# Designing a minibinder against a TonB-dependent receptor

A tyrosine stands on one strand of this site, close to an aspartate and an asparagine, where a strand and loop of the starting binder lie against it. The target is a TonB-dependent receptor from Algibacter lectus, possibly a single domain of it.

Target sequence: MAFSQNGDLYGNVKFDTKEPVLGAYIILKSSSFQKEANSDINGDFYFENIPYGNYTLQLHSLNAEVKTIDITINTSEKTLMLH

Starting 94-residue minibinder: MLEKLIKIALEAVKEYKESGESQYIKDIILPDKGKLRQYRIQVQKTRDGKLIQVAIMRPDENLPPGYLQVLILVIDENGNIIKEVEPYPEDLLQ

Predicted starting complex, target first:
């Protein structure tokens, strides 16, 4: 408990048809932090050991518009479902 | 161009494995019709830890600051390519 200042962020990206999106590019950033990930064959993406704080998450879909989501990481684990 | 990018992707997977990092990012510059084009390579394990995925992408000239996915490979623990996706094949025709 006293050492829990970071959390893991997990997410899943699906098409409207519920099929997983392979290769969506995800950028997690704040004023002092940026990390990147790609969604995998099951549509999953993850960021580990992220300092607690407020972030924007940018989703760069295949041939699609960029979507931006505000998120807060304040627990050891957070999960997002995106489409 | 596809064969070259596949070789580059597989080399990046080897570098990723040697690095011990949770993910590996490498930027490269390749000549294309007398000009230079930047690509970004990102390597990471799938969430279940069983497969390695490498993506090669480049900046999208039409959607700043967007990226276009040029090649994605999914690779098993033995180094075999089990899936190949080319979301933006126009870059590969050169």
């Amino acid at each position: 408990m006293a050492f829990s200042q970071n959390g893991d962020l997990y997410g899943n990206v699906k098409f409207d048809t519920k099929e997983p999106v392979l290769g969506a590019y995800i950028i997690l950033k704040s004023s002092s932090f940026q990390k990147e990930a790609n969604s995998d064959i099951n549509g999953d993406f993850y960021f580990e050991n992220i300092p607690y704080g407020n972030y924007t998450l940018q989703l760069h879909s295949l041939n699609a518009e960029v979507k931006t989501i505000d998120i807060t990481i304040n627990t050891s684990e957070k999960t997002l479902m995106l489409h | 161009m596809l064969e070259k990018l596949i070789k580059i992707a597989l080399e990046a997977v080897k570098e990723y494995k040697e690095s011990g990092e949770s993910q590996y990012i490498k930027d490269i510059i390749l000549p294309d019709k007398g000009k230079l084009r930047q690509y970004r390579i990102q390597v990471q394990k799938t969430r279940d830890g069983k497969l390695i995925q490498v993506a090669i992408m480049r900046p999208d000239e039409n959607l700043p600051p967007g990226y276009l996915q040029v090649l994605i490979l999914v690779i098993d623990e033995n180094g075999n390519i089990i899936k190949e996706v080319e979301p933006y094949p126009e870059d590969l025709l050169q």

All structures and effects here are computed, and none has been confirmed by experiment. Each candidate mutates the template, the best binder so far, and is compared with it.

## Candidate 1

Q: What do Q42Y and V74I do?

A: Predicted affinity is essentially unchanged. On binder strand 2, Tyr42 trades a hydrogen bond to target Asn38 for packing against target Glu36, Ala37 and Asn38. Binder Ile74 loses valine's contact with target Leu22, so gains and losses may cancel.

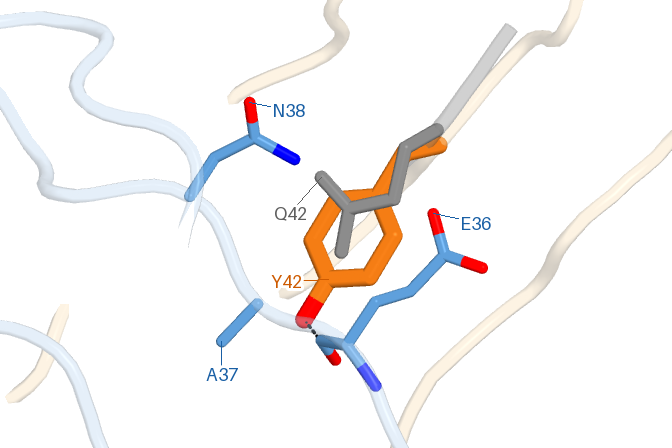
Q42Y beside target Glu36, Ala37 and Asn38, with the old side chain gray, the new one orange and the target blue. These views use one predicted model apiece and draw its polar contacts as dashes; some don't hold up in repeat predictions, and the text doesn't count them.

## Candidate 2

Q: How do P65S, V85L and Y88I fare?

A: The modelled interaction gets weaker. Binder Ser65 settles against target Tyr25 and His60, and binder Leu85 against target Leu22. However, the salt bridge from binder Arg40 to target Glu36 disappears, along with some packing on target Tyr25 and Tyr46, which may outweigh the gains.

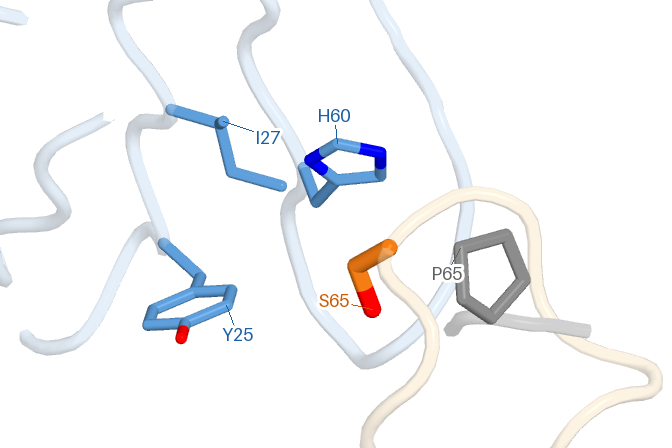
P65S near target Tyr25, Ile27 and His60, with the old binder superimposed on the new pose.

## Candidate 3

Q: What if Q42Y comes with L63F?

A: The predicted effect is neutral. Binder Tyr42 again replaces a hydrogen bond with packing, while Phe63, in a binder loop, reaches target His60. Extra aromatic contact brings no evident advantage here.

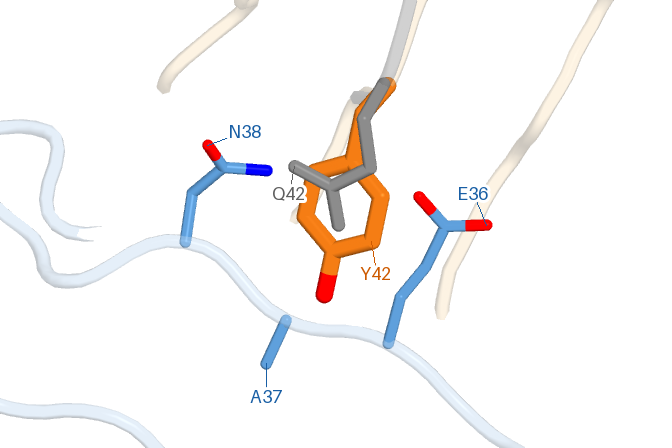
Q42Y with target Glu36, Ala37 and Asn38.

## Candidate 4

Q: What follows from Q42N and A55S?

A: The pair is expected to enhance affinity and becomes the template. Binder Asn42 keeps the hydrogen bond to target Asn38 with a shorter side chain, while Ser55 on strand 3 only grazes that residue. Binder Gln69 loses its bond to Asn38, but binder Gln53 and Tyr88 gain bonds to the target backbone at Ile41 and Leu62, respectively. Neither mutation can be credited alone.

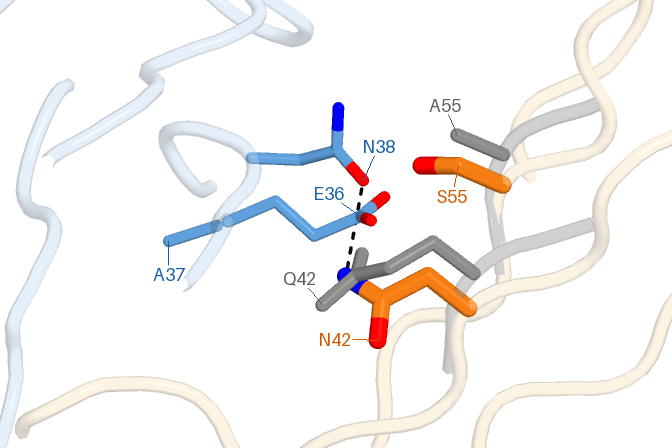
Q42N and A55S near target Glu36, Ala37 and Asn38.

## Candidate 5

Q: How does the design respond to R40L and R47Q?

A: The predicted effect is strongly negative. Leucine on binder strand 2 cannot replace Arg40's salt bridge to target Glu36. Binder Gln47 retains the loop's contacts with target Tyr10, Asp40, Asp44 and Tyr46, but lacks arginine's charge. Both losses of positive charge plausibly matter on this acidic surface.

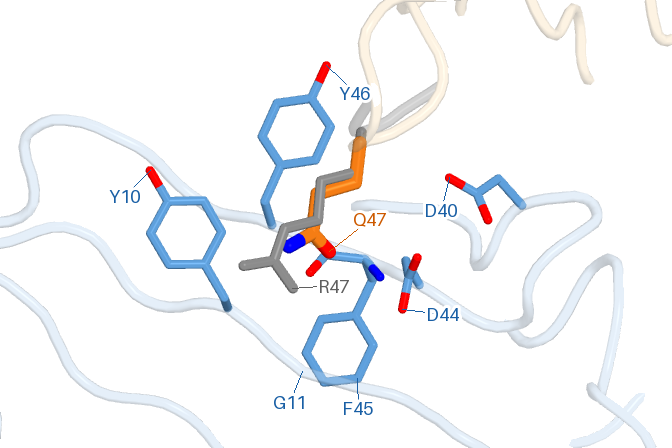
R47Q among target Tyr10, Gly11, Asp40, Asp44, Phe45 and Tyr46.

## Candidate 6

Q: What about T46I, R47H and M57T?

A: The modelled interaction gets much weaker, with no reliable placement of the binder. In the template, Thr46 and Arg47 meet target Asp40, and Met57 rests on target Tyr25. Which change is most costly remains unclear.

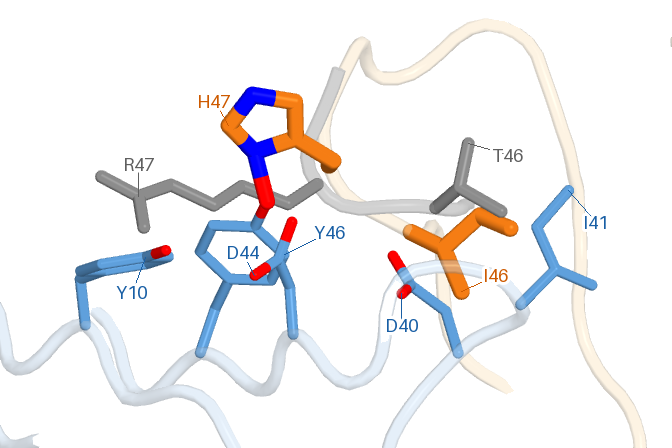
R47H and T46I near target Tyr10, Asp40, Ile41, Asp44 and Tyr46.

## Candidate 7

Q: What comes of Y67L and Y88K?

A: Expected affinity holds about level. Leu67 on binder strand 4 still packs against target Tyr25, suggesting that a ring is optional here. Binder Lys88 gives up the hydrogen bond to target Leu62's backbone without an evident net cost.

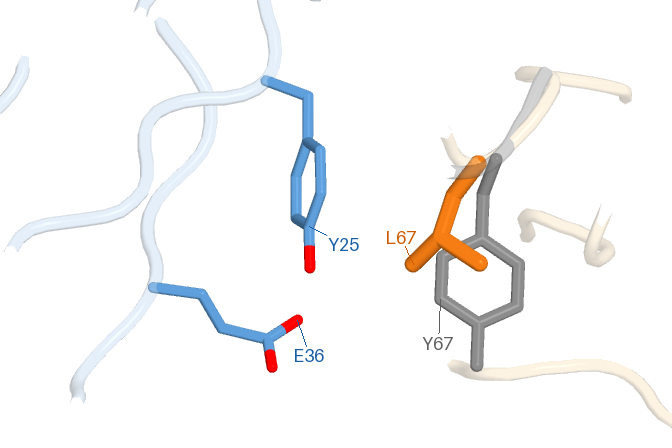
Y67L beside target Tyr25 and Glu36.

## Candidate 8

Q: Where do R47T, P65Q and I72V lead?

A: They are expected to reduce affinity sharply. All three positions keep their contacts, and binder Thr47 even adds a hydrogen bond to target Asp40. The missing arginine charge may matter, as may lost bonds to the target backbone at Gly23, Ile41 and Leu62, although others form.

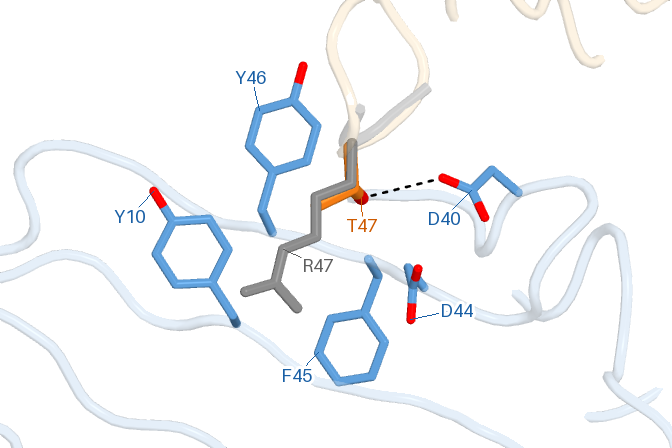
R47T with target Tyr10, Asp40, Asp44, Phe45 and Tyr46.

## Candidate 9

Q: What is the effect of R40H, N42R and Q69L?

A: The predicted effect is negative. Binder His40 lets go of target Glu36, while binder Arg42 takes over the salt bridge and still bonds to target Asn38. Binder Leu69 cannot make glutamine's hydrogen bond to target Gly23's backbone. Relocating the charge apparently does not cover the combined losses.

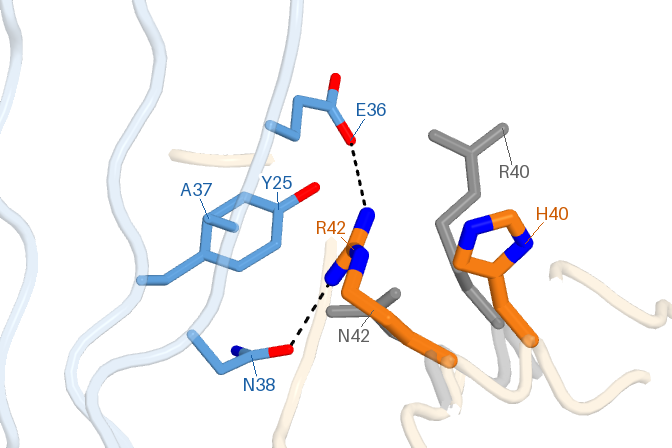
N42R and R40H near target Tyr25, Glu36, Ala37 and Asn38.

## Candidate 10

Q: How do R40Y, N42L and D48Q perform?

A: Modelled binding weakens greatly. Binder Tyr40 makes no lasting contact, and binder Leu42 packs on target Ala37 and Asn38 without hydrogen bonding. Binder Gln48 stays peripheral. This time nothing replaces the salt bridge to target Glu36, a likely contributor.

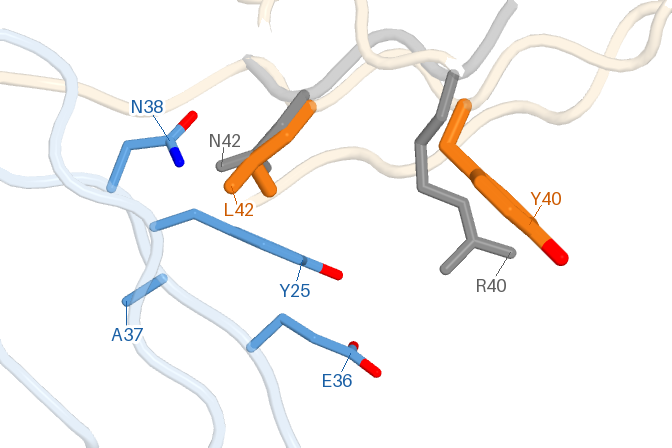
N42L and R40Y beside target Tyr25, Glu36, Ala37 and Asn38.

## Candidate 11

Q: What happens with P59N, P65S and Y67K?

A: The modelled interaction gets stronger, and all three enter the template. Binder Ser65 exchanges a backbone hydrogen bond to target His60 for packing on His60 and Tyr25. Binder Lys67 also lies against target Tyr25, and binder Pro64 now reaches target Val66.

Binder Asn59 makes no steady contact, but removing two prolines may let the loop settle differently. P65S also appeared in candidate 2, so its value may depend on its partners.

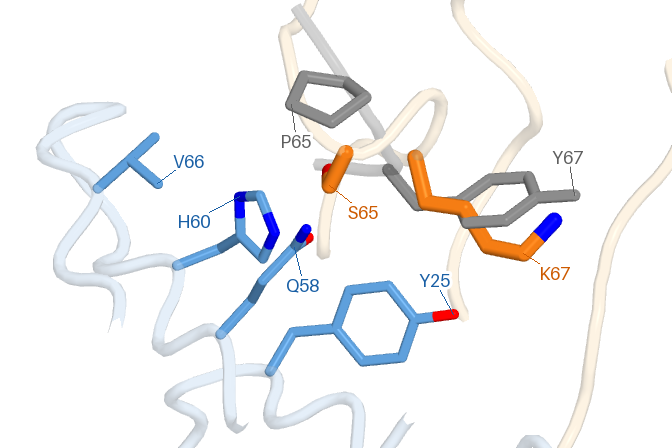
P65S and Y67K with target Tyr25, Gln58, His60 and Val66.

## Candidate 12

Q: What do I25Y, Q44R and S65A bring?

A: A large drop in affinity is predicted. Binder Tyr25 bonds to target Glu36's backbone, binder Arg44 adds a bond to target Tyr46's backbone, and binder Ala65 packs as serine did. Yet binder Gln23 and Asn42 lose their bonds to target Glu36 and Asn38, respectively. The larger side chains may displace their neighbours.

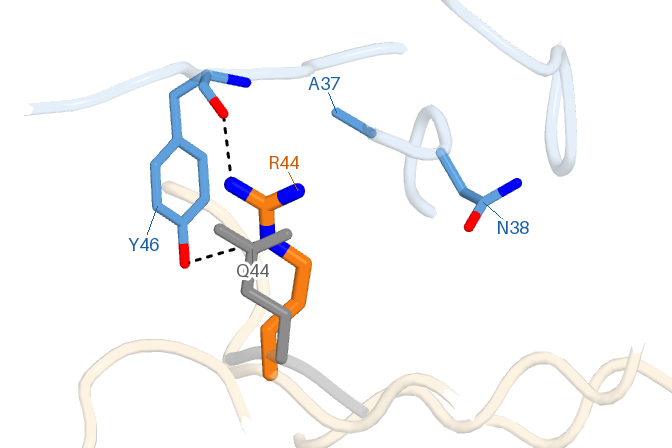
Q44R near target Ala37, Asn38 and Tyr46.

## Candidate 13

Q: How does Q44G combine with K67R?

A: The predicted effect is heavily negative, and the binding pose is uncertain. Glycine removes the binder side chain that packs and hydrogen bonds against target Tyr46, and it may loosen strand 2. A contribution from binder Arg67 cannot be excluded.

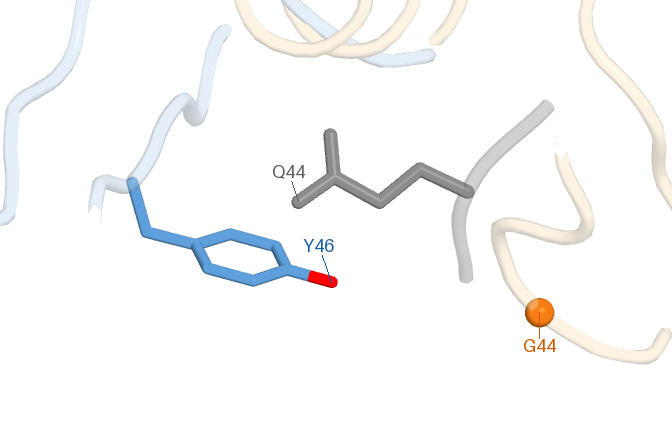
Q44G beside target Tyr46, with the variant superimposed on the template's pose.

## Candidate 14

Q: What results from Q44W, R47E and D48Y?

A: These are expected to reduce affinity severely, and no dependable pose emerges. Tryptophan may crowd target Tyr46, while binder Glu47 would put negative charge near target Asp40 and Asp44. Both explanations are inferred from the template.

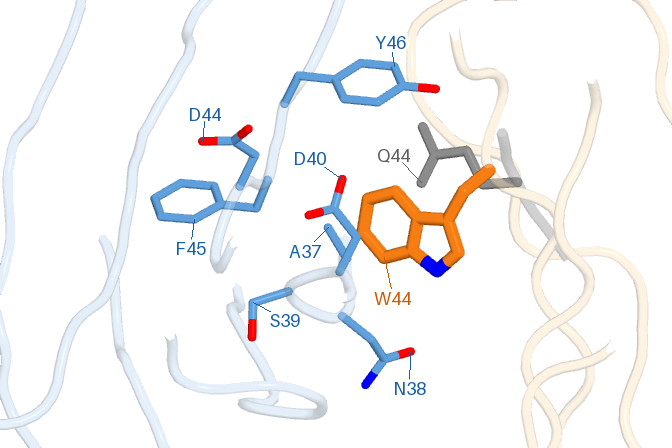
Q44W superimposed on the template's pose, among target Ala37, Asn38, Ser39, Asp40, Asp44, Phe45 and Tyr46.

## Candidate 15

Q: What changes with Q53N and V74T?

A: The predicted effect is positive, making this the template. On binder strand 3, Asn53 bonds to the target backbone at Asn38 and Ser39, whereas glutamine reached Ser39 and Ile41. It still packs on target Asp40, and binder Thr74 keeps valine's contact with target Ile41. The shorter amide may fit this strand better, though the mutations are not tested separately.

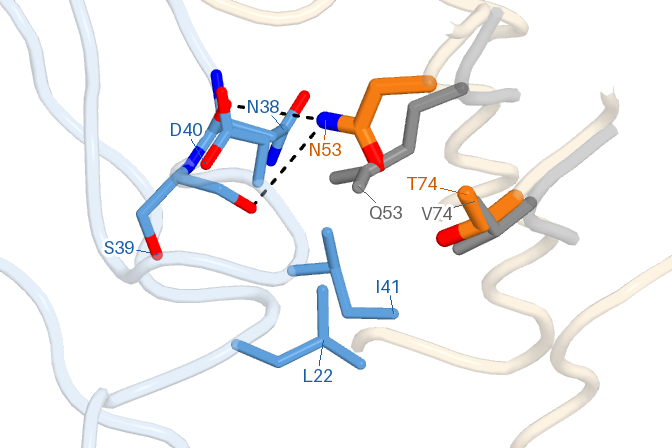
Q53N and V74T near target Leu22, Asn38, Ser39, Asp40 and Ile41.

## Candidate 16

Q: How do I25Y and T46V play out?

A: The modelled interaction becomes far weaker. Binder Tyr25 loses isoleucine's packing on target Glu36. Binder Val46 still touches target Asp40 but offers the acid no hydroxyl. Binder Asn53 also loses its bonds to the target backbone, suggesting a wider disturbance.

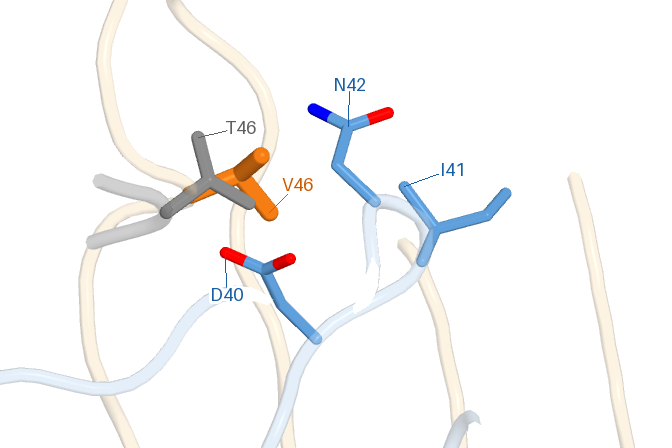
T46V with target Asp40, Ile41 and Asn42.

## Candidate 17

Q: What if T46V joins R40Y and N42S?

A: Expected affinity falls steeply, and the binder cannot be placed with confidence. The mutations replace the side chains that meet target Glu36, Asn38 and Asp40, possibly weakening that whole stretch at once.

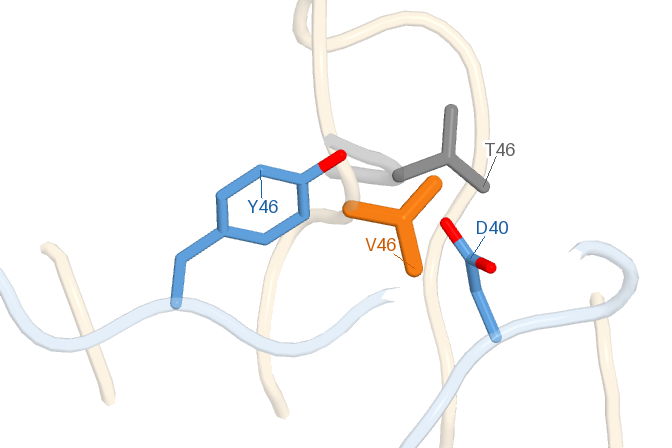
T46V beside target Asp40 and Tyr46.

## Candidate 18

Q: What do N53F and K67R produce?

A: The pair is expected to reduce affinity. Binder Phe53 covers target Asn38, Ser39 and Asp40, but its ring cannot hydrogen bond to their backbone. Binder Arg67 adds a bond to target Tyr25, while binder Gln44 slips off target Tyr46. The gains apparently fall short of the losses.

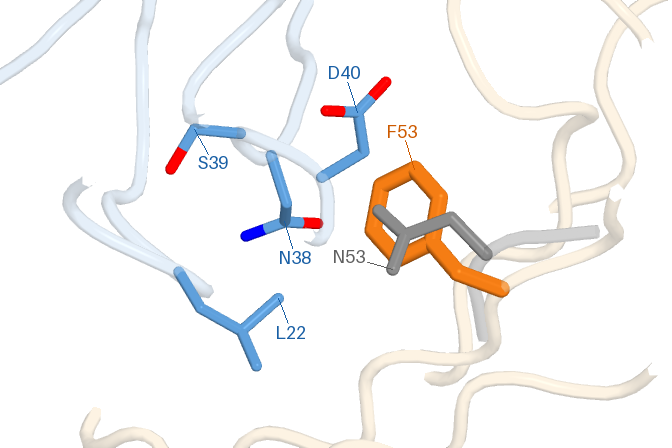
N53F near target Leu22, Asn38, Ser39 and Asp40.

## Candidate 19

Q: What is the outcome of Q44G and S55G?

A: The predicted effect is strongly negative. Binder Gly44 loses target Tyr46, and binder Gly55 only brushes target Asn38. Some packing on target Tyr25, Glu36 and Val66 also disappears, perhaps because glycines make the binder's sheet less firm.

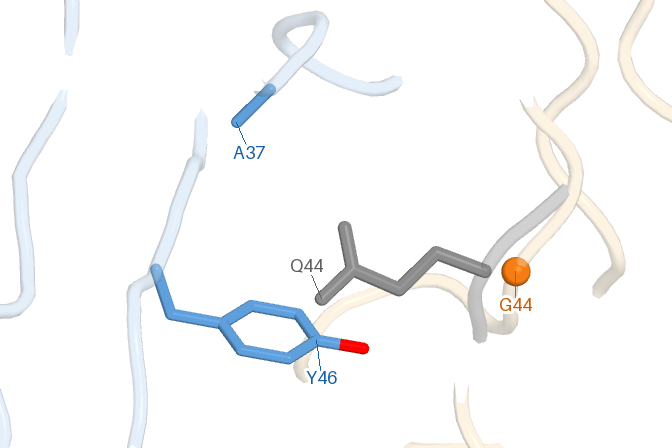
Q44G with target Ala37 and Tyr46.

## The resulting design

Candidate 15 is the best overall, carrying Q42N, Q53N, A55S, P59N, P65S, Y67K and V74T. Its interface is modelled with confidence, and its predicted binding is far stronger than that of the starting design.

Final sequence: MLEKLIKIALEAVKEYKESGESQYIKDIILPDKGKLRQYRINVQKTRDGKLINVSIMRNDENLPSGKLQVLILTIDENGNIIKEVEPYPEDLLQ

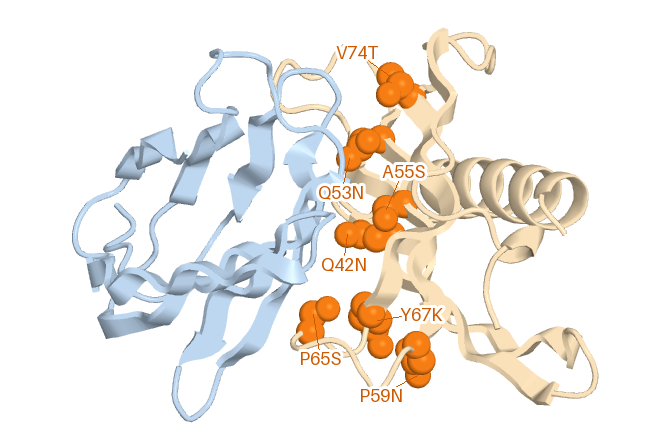
The final complex, with the target pale blue, the binder pale orange and side chains that differ from the start as orange spheres.

## What the target wants

Because mutations come in groups, these preferences are inferences. The predictions favor positive charge facing the target's acids: binder Arg40 at Glu36, and binder Arg47 near Asp40 and Asp44. They also favor keeping binder Ile25 against target Glu36, Gln44 against target Tyr46, and Thr46 against target Asp40.

Short polar side chains at binder positions 42, 53 and 55 appear to suit target Asn38 and the adjoining backbone. Around target Tyr25 and His60, the favored design uses binder Met57, Ser65 and Lys67, though leucine also seems tolerated at 67.

The predictions argue against removing either arginine, placing glycine or bulkier residues at binder position 44, putting aromatic rings at 25 or 53, or making 46 hydrophobic. New contacts often fail to compensate when existing polar interactions are lost.